The target is a bacterial LytTR family transcriptional regulator: MKVAIQSVQDKAAERLVIECVAVTPTIERLRSYALTLDTTLTGNIGDRTYAFDLSDVSYFEAAGERVYAYARSHAYELKIRLYELENAFRDRHFVRCSKSFVINLLRLDCIRPALNGRFTAYMKSGEKIIISRQYVPAVKQVVLGGRQDGP

The starting antibody Fv, numbered sequentially along each chain (H: heavy, L: light, target residues unprefixed): VH: QVQLVQSGGGVVQPRRSLRLSCAASGFTFSKYAMHWVRQAPGKGLEWVAVITFNGLRKYYADSVKGRFTVSRDNSKNTLYLQMNSLRAEDTSVYYCARLGDSYGGPGAYFDPLDTWGQGTLVTVSS VL: QPVLTQPPSASGSPGQRVTISCSGSSSNVDLDFVNWYQQLPGTAPKLLIYSANQRASGVPDRFSGSKSGTSASLAISGLQSEDEAVYYCAAADEDDAGTQVFGGGTKLTVL

The predicted pose of the binder on its target:
Amino acid sequence: MKVAIQSVQDKAAERLVIECVAVTPTIERLRSYALTLDTTLTGNIGDRTYAFDLSDVSYFEAAGERVYAYARSHAYELKIRLYELENAFRDRHFVRCSKSFVINLLRLDCIRPALNGRFTAYMKSGEKIIISRQYVPAVKQVVLGGRQDGP
Amino acid sequence: QVQLVQSGGGVVQPRRSLRLSCAASGFTFSKYAMHWVRQAPGKGLEWVAVITFNGLRKYYADSVKGRFTVSRDNSKNTLYLQMNSLRAEDTSVYYCARLGDSYGGPGAYFDPLDTWGQGTLVTVSS
Amino acid sequence: QPVLTQPPSASGSPGQRVTISCSGSSSNVDLDFVNWYQQLPGTAPKLLIYSANQRASGVPDRFSGSKSGTSASLAISGLQSEDEAVYYCAAADEDDAGTQVFGGGTKLTVL
């Protein structure tokens, strides 16, 4: 793949164009990553507020009444509910995999079968997240070939 | 050769604090989640806390939430339990335990506690 | 919080078979992943059975685990005096991943 950078006069003119014969899973992953570069979240560690990029997020967790984003080896508390994160970022390769977790497929290493129809998601960060039985079909469809079936 | 050696117990007055330590050897500590489990005299086992391999996720039993803090230092292969605002009902033998890897891959939440420390007695009395 | 229920005691004579039950109070407890621990007097618990029916390393064949849809069981055949201990079942809460739930323990007496 040839890559070039061209200067423009202002930020509103900045763009990414991918010229390809077919949209492969690799091309789609690159497009999705580019879409997340300017998406910034805010979250707390204790009484401090931090800004971080959506592209750095490995997964979101709902733990009791609190929701966390796991990014850059930190846990950031959010004031957003898990279903809102699922809905907002569905087109950015985030998928709900249980009542408690939404994972970033761009930071997924693999999935493996587990007992009783569950799967285990192995995140590139080394963390292991259970994909509950009712979420397995949806996760497998996105991981294994929404693109294999064509647009 | 997998071993967990505990220290830090003792007799302490109510509303005081104590920190327990659990030193790991014979395995790659930084790859395993760790648990604390306690046992009151003459009673059964009660789960207390868990910390994930990287320290990012921590969960507590309702009976200790807000008073106890689990932590780890992977550079020292050591697990800690900070116990604040101690009560008489916290009197127990405290065990550290390793979450095992029974399926030949990284451990999951349903894996067993496959290695236990020797236990440390904490007595809270006036 | 899910609850695991065990009988408080069990007994048998040497050579007999004893069964200890473990039943869950809620659908959040998956008995396919129940673990069993043995605690000899004055010692730390030791893993005996994992994933309902798998023996831990070094555990004799006379210890076995099983499950039905509503309960799990630990069976000890060929009972020996050194089997006198407290036996705990345990499982994780599926909705609170990372947490553990213990049964109340069963004190086994060898007559």

Every structure and binding outcome here is a prediction, and nothing has been measured.

Trial 1. The binder bearing L:F33T is predicted to stick to the target far better than the start. The start has no reliable placement on the target, whereas the variant docks with CDR-L1 residue L:T33 grazing L115, N116 and R118. A small side chain plausibly fits where the phenyl ring does not. This becomes the working design.

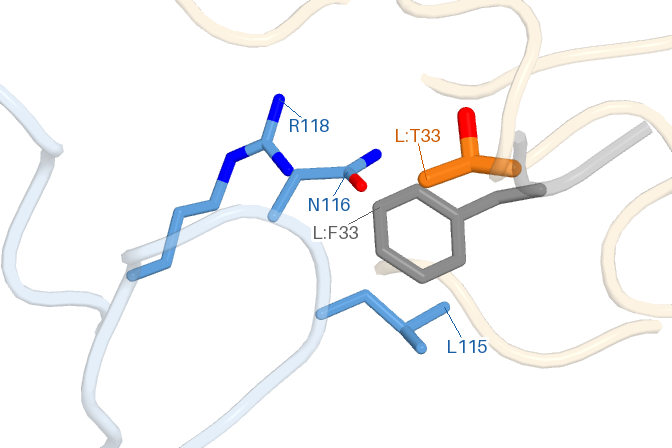
L:F33T beside L115, N116 and R118, with the old side chain gray, the new one orange and target residues blue. Each close-up shows one of several predicted models, with close polar atoms joined by dashes; a bond that most other predictions lack is treated as absent in the text.

Trial 2. Predicted binding after H:P106L is about the same. In CDR-H3, the proline's backbone hydrogen bond to K128 goes, and leucine finds no lasting partner. A new H:D101 salt bridge to K128 and an H:Y109 hydrogen bond to R118 may compensate. The working design is unchanged.

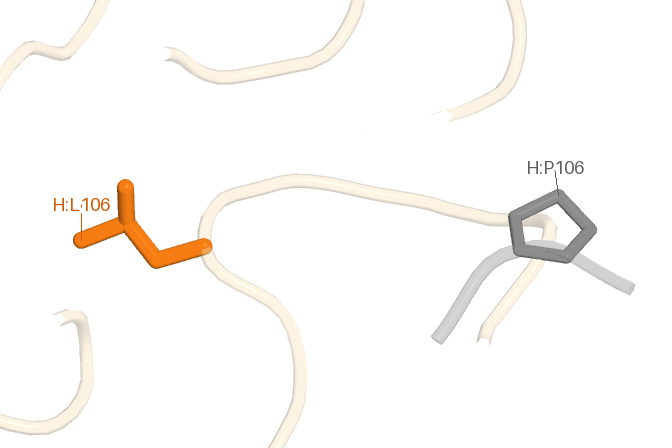
H:P106L, with the old binder laid onto the new pose and no target residue close enough to draw.

Trial 3. The thing to know about H:S102G + H:P106L + L:D30Q is that it strengthens the modelled interaction. H:L106 again gives up the K128 bond but now rests against L115, while H:102 stays out of contact. In CDR-L1, L:Q30 trades the aspartate's N116 contact and R118 salt bridge for a hydrogen bond to R133. Elsewhere, H:D101 pairs with K128, L:E94 meets S132 and L:A97 meets F101. H:P106L alone is neutral, so the gain probably needs at least one of its companions. All three enter the working design.

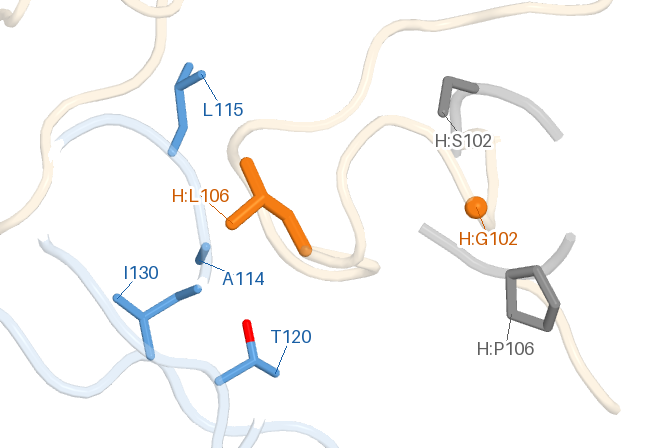
H:P106L and H:S102G near A114, L115, T120 and I130, with the old binder laid onto the new pose.

Trial 4. The binder bearing H:L56M + H:L106Y + H:G107D is expected to hold the target less well than the working design. In CDR-H2, methionine keeps leucine's contacts with Y70, S73 and H74. H:Y106 loses L115 and only brushes A114, while H:D107 brings a charge to the edge of A114, T120 and I130. That largely nonpolar patch may suit aspartate poorly, though no mutation is isolated. The set is dropped.

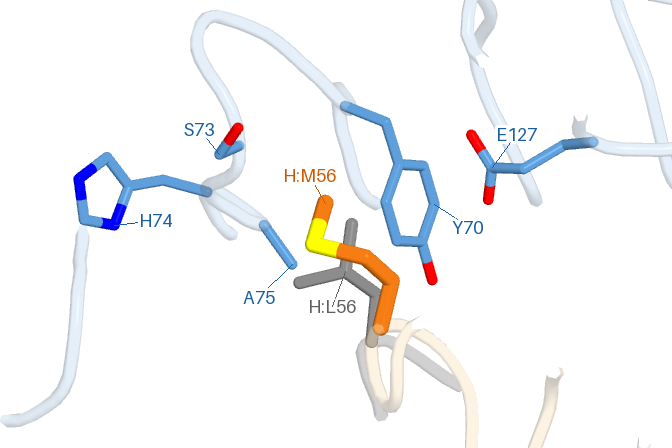
H:L56M with Y70, S73, H74, A75 and E127.

Trial 5. Computed binding after L:Q54K is essentially unchanged. Neither side chain at this CDR-L2 position keeps in touch with the target, so the added charge has no evident partner. The glutamine stays.

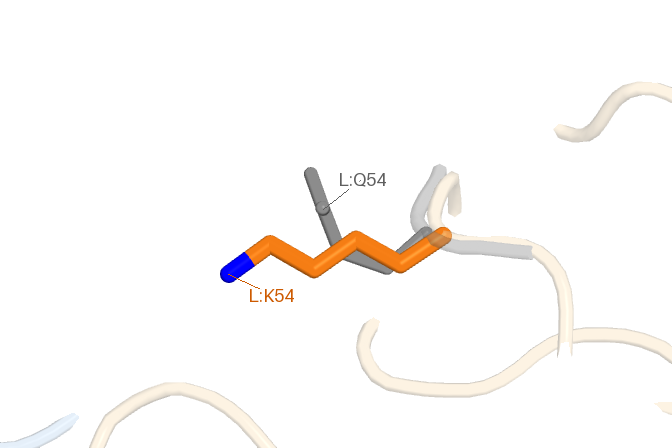
L:Q54K, with no target residue close enough to draw.

Trial 6. H:Y32T + L:A52V strengthens the predicted interaction. Neither position, in CDR-H1 and CDR-L2 respectively, holds a target contact before or after, so contacts do not explain the gain. An indirect effect on loop shape is possible. Both mutations join the working design.

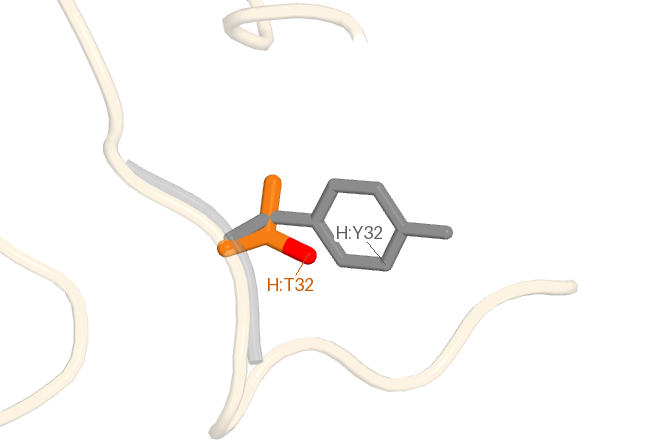
H:Y32T, with no target residue close enough to draw.

Trial 7. The binder bearing H:G107A sticks less well in the model. Alanine presses against I130, which glycine only skims, and the H:G105 backbone gains a hydrogen bond to T120. However, H:A108 leaves I130, H:Y109 loses its hydrogen bond to the I130 backbone, and L:T33 leaves L115. Together with the aspartate in trial 4, this suggests that CDR-H3 needs glycine's small size or flexibility here. Glycine is kept.

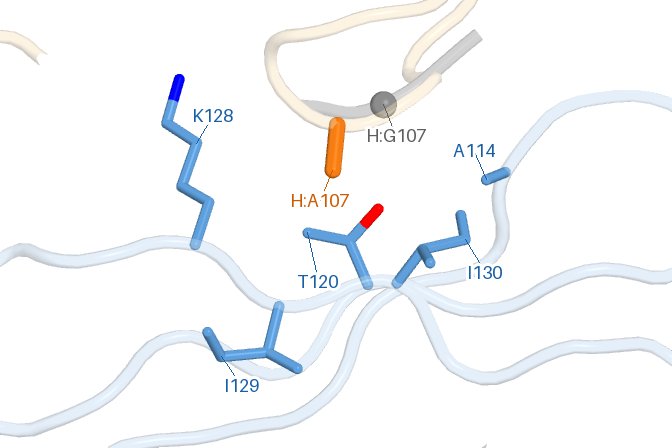
H:G107A with A114, T120, K128, I129 and I130.

Trial 8. Predicted binding after H:R57T + L:Q30V is far weaker. In the working design, H:R57 of CDR-H2 hydrogen-bonds to the target's Y59 and lies against its aromatic Y59, Y70 and F101, while L:Q30 hydrogen-bonds to R133. The variant cannot be docked reliably. Threonine lacks arginine's reach and valine has no polar group, so either could be responsible. Neither is kept.

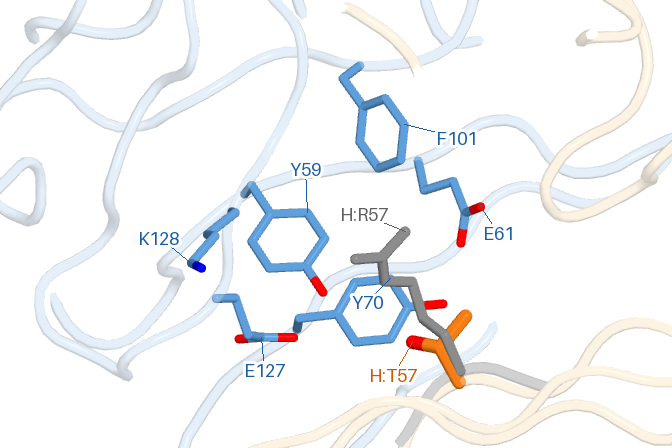
H:R57T with the target's Y59, E61, Y70, F101, E127 and K128, the variant laid onto the earlier design's pose.

Trial 9. L:D32Y greatly weakens the modelled interaction. This CDR-L1 aspartate forms salt bridges with R118 and R133 and sits against N116, hydrogen-bonding to it. Tyrosine merely grazes N116 and R118. The L:L31 backbone picks up N116, but the links from H:Y109 to the I130 backbone, L:Q30 to R133 and L:A97 to F101 disappear. A compact acid between the arginines appears to anchor the wider interface, and the aspartate stays.

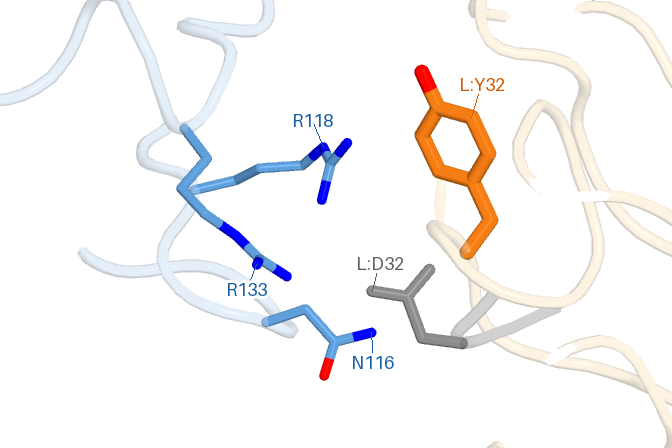
L:D32Y with N116, R118 and R133.

Trial 10. The binder bearing H:T32Y + H:L106P + H:F110R is predicted to stick far worse. H:32 remains out of contact, and H:P106 settles against A114 and Y122, where leucine only skims A114 and I130. H:F110 lies against R118 and I130, but its replacement moves to L115, perhaps repelled by R118. New contacts form from H:R57 to the K128 backbone, L:D32 to L115 and L:E94 to R118, while H:A108 loses I130, H:Y109 its backbone bond there, and L:Q30 its bond to R133. The two reversions may share the blame with the arginine. All are discarded.

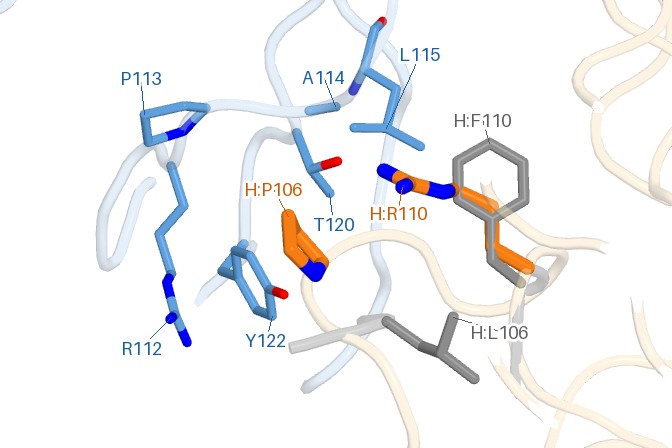
H:L106P and H:F110R near R112, P113, A114, L115, T120 and Y122, with the old binder laid onto the new pose.

Trial 11. Binding after H:R57N + H:Y109F + L:E94S is computed to be much weaker. No dependable complex emerges. The mutations remove the long arginine from the aromatic patch, the hydroxyl that H:Y109 can offer the I130 backbone, and the CDR-L3 charge that pairs with R118. Their shares of the loss cannot be separated, and the working design stands.

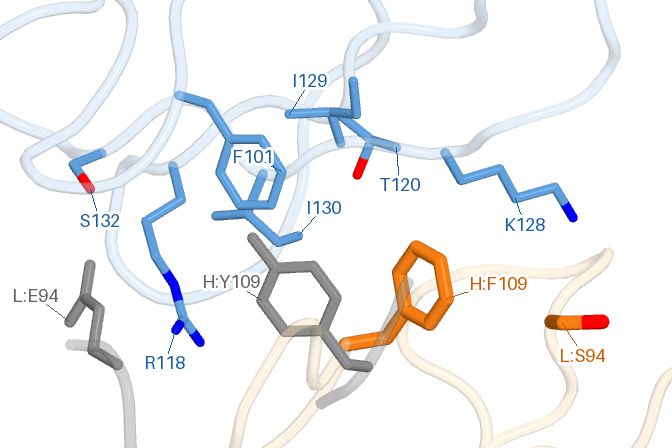
H:Y109F and L:E94S with F101, R118, T120, K128, I129, I130 and S132.

Trial 12. The thing to know about H:Y59F + L:S51R is that it sharply weakens the predicted interaction. Without its hydroxyl, H:59 in CDR-H2 loses a hydrogen bond to E61 and only brushes E61 and A63. In CDR-L2, L:R51 leans on L115, which serine hardly reaches. H:R57 swaps its hydrogen bond to the target's Y59 for an E61 salt bridge, H:N54 bonds to E127, H:L106 meets Y122, and H:Y109 loses its I130 backbone bond. Either the missing hydroxyl or the added charge could drive this rearrangement. Neither mutation is retained.

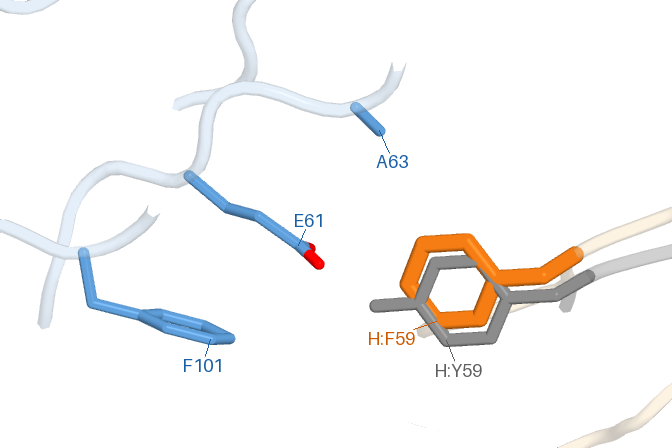
H:Y59F with E61, A63 and F101.

Trial 13. The binder bearing H:L56Y + H:G105P + L:E94M is expected to stick far less well. Its position on the target becomes uncertain. Tyrosine may crowd the leucine's site at Y70, S73 and H74, proline restricts CDR-H3 where glycine skims P113, and methionine cannot form a salt bridge with R118. Any of these could matter, and all are set aside.

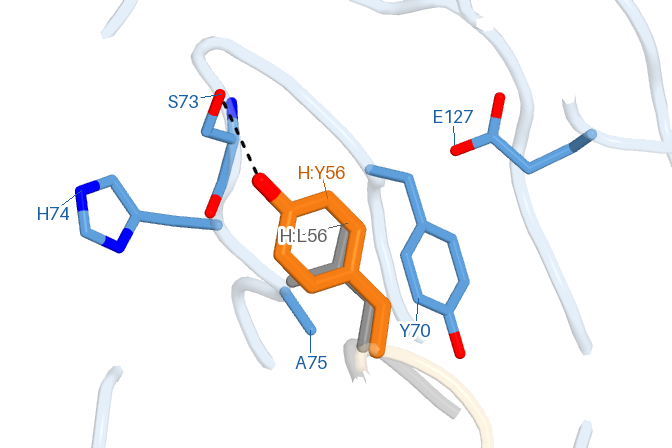
H:L56Y with Y70, S73, H74, A75 and E127.

Trial 14. Modelled binding after H:Y109W + L:S51F is about the same. Tryptophan gives up both tyrosine's contact with I130 and its backbone hydrogen bond, and the H:D101–K128 and L:D95–S100 links also go. In exchange, L:F51 and H:F110 lie against L115, H:R57 bonds to the K128 backbone, and L:E94 pairs with R133. The H:Y109 bond thus seems replaceable when other contacts compensate, and bulk at L:51 can be tolerated. The working design is unchanged.

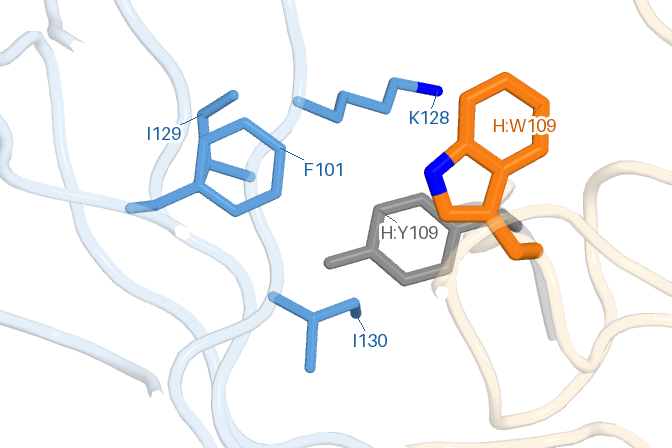
H:Y109W with F101, K128, I129 and I130.

Trial 15. H:L56V + L:T33I greatly weakens the computed interaction. Valine keeps Y70, S73 and H74, and isoleucine keeps L115 while adding R118. The only lost link is the H:Y109 bond to the I130 backbone, so contacts explain little of so large a drop. Like the starting phenylalanine, isoleucine may be too bulky or nonpolar at L:33, but valine could also contribute. Both are dropped.

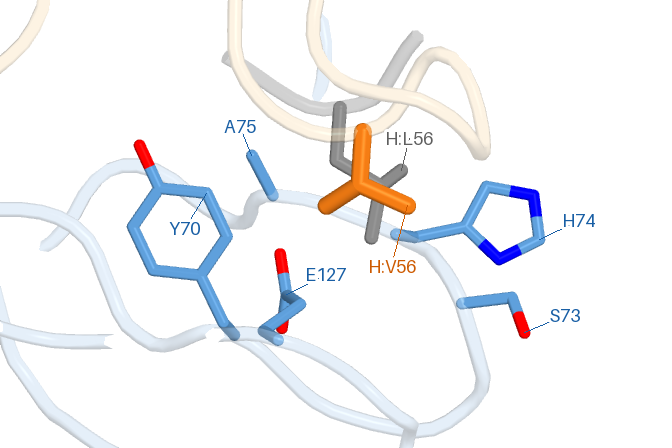
H:L56V with Y70, S73, H74, A75 and E127.

Trial 16. The binder bearing H:A108K is predicted to hold the target far less well. Alanine in CDR-H3 nestles against K128 and I130, whereas lysine makes no lasting contact. H:Y109 loses its I130 backbone bond, L:Q30 loses R133, and L:T33 loses L115. A long cation probably fits badly in this close space beside the like-charged K128. Alanine stays.

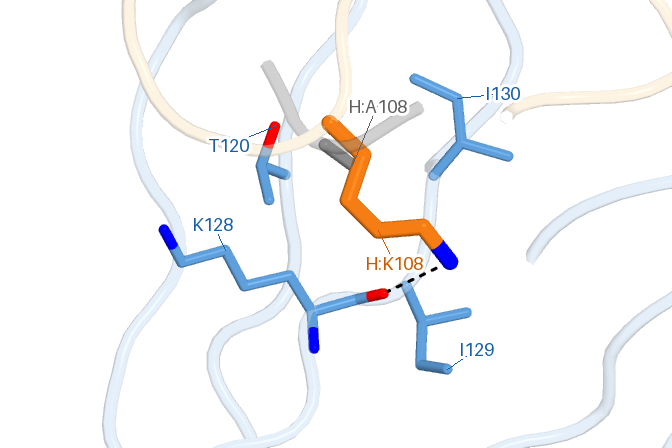
H:A108K with T120, K128, I129 and I130.

Trial 17. Predicted binding after H:R57F + H:F110Y is far weaker. The model finds no trustworthy placement. Phenylalanine cannot reproduce arginine's hydrogen bond to the target's Y59, and tyrosine adds a hydroxyl to the ring that lies against R118 and I130. Every H:R57 replacement coincides with loss of the docked complex, although each comes with other mutations. Neither change is kept.

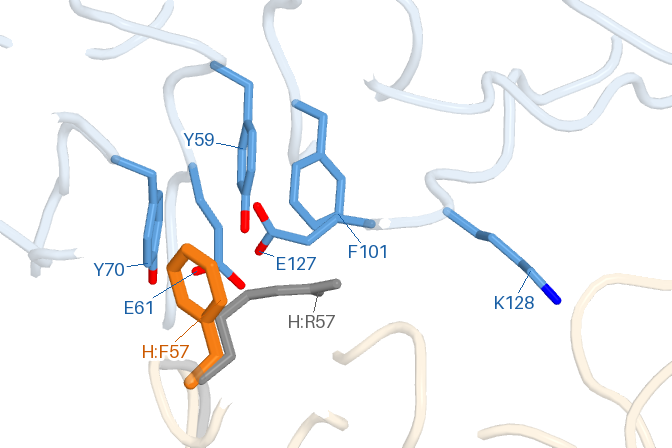
H:R57F with the target's Y59, E61, Y70, F101, E127 and K128, the variant laid onto the earlier design's pose.

The best design overall comes from trial 6 and carries H:Y32T + H:S102G + H:P106L + L:D30Q + L:F33T + L:A52V. It is predicted to bind far better than the start, with a confidently modelled interface.

Final sequence: VH: QVQLVQSGGGVVQPRRSLRLSCAASGFTFSKTAMHWVRQAPGKGLEWVAVITFNGLRKYYADSVKGRFTVSRDNSKNTLYLQMNSLRAEDTSVYYCARLGDGYGGLGAYFDPLDTWGQGTLVTVSS VL: QPVLTQPPSASGSPGQRVTISCSGSSSNVQLDTVNWYQQLPGTAPKLLIYSVNQRASGVPDRFSGSKSGTSASLAISGLQSEDEAVYYCAAADEDDAGTQVFGGGTKLTVL

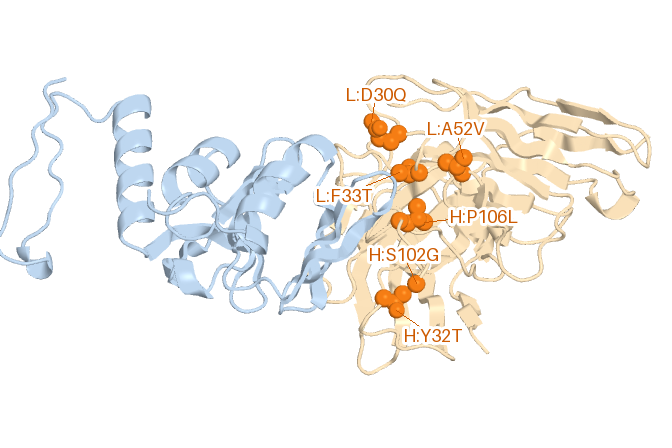
The whole final complex, with the target pale blue, the binder pale orange and side chains that differ from the start as orange spheres.

Against this target, the predictions favor acidic and polar side chains facing the basic residues. L:D32, beside N116, R118 and R133, has the clearest support. Around it, L:E94 pairs with R118, L:Q30 bonds to R133, L:D95 engages K99 and S100, and H:D101 pairs with K128. Next to L115, the small threonine at L:33 is favored.

Along the strand carrying K128 and I130, the predictions favor a close CDR-H3 fit: glycine at H:107, alanine at H:108, and aromatic rings at H:109 and H:110, with some latitude at H:109. Across the target's Y59, Y70 and F101, they favor the long, hydrogen-bonding H:R57, flanked by the H:Y59 hydroxyl at E61 and H:L56 against Y70, S73 and H74, though these preferences rest on combined mutations. H:F53 at G126 and E127 and L:A97 at F101 add nonpolar contacts that no trial mutates.

The changes to avoid, by these predictions, are a large ring at L:33, tyrosine in place of the L:D32 acid, added bulk at H:107 or H:108, positive charge next to K128 and, less certainly, positive charge next to R118 or any replacement of H:R57.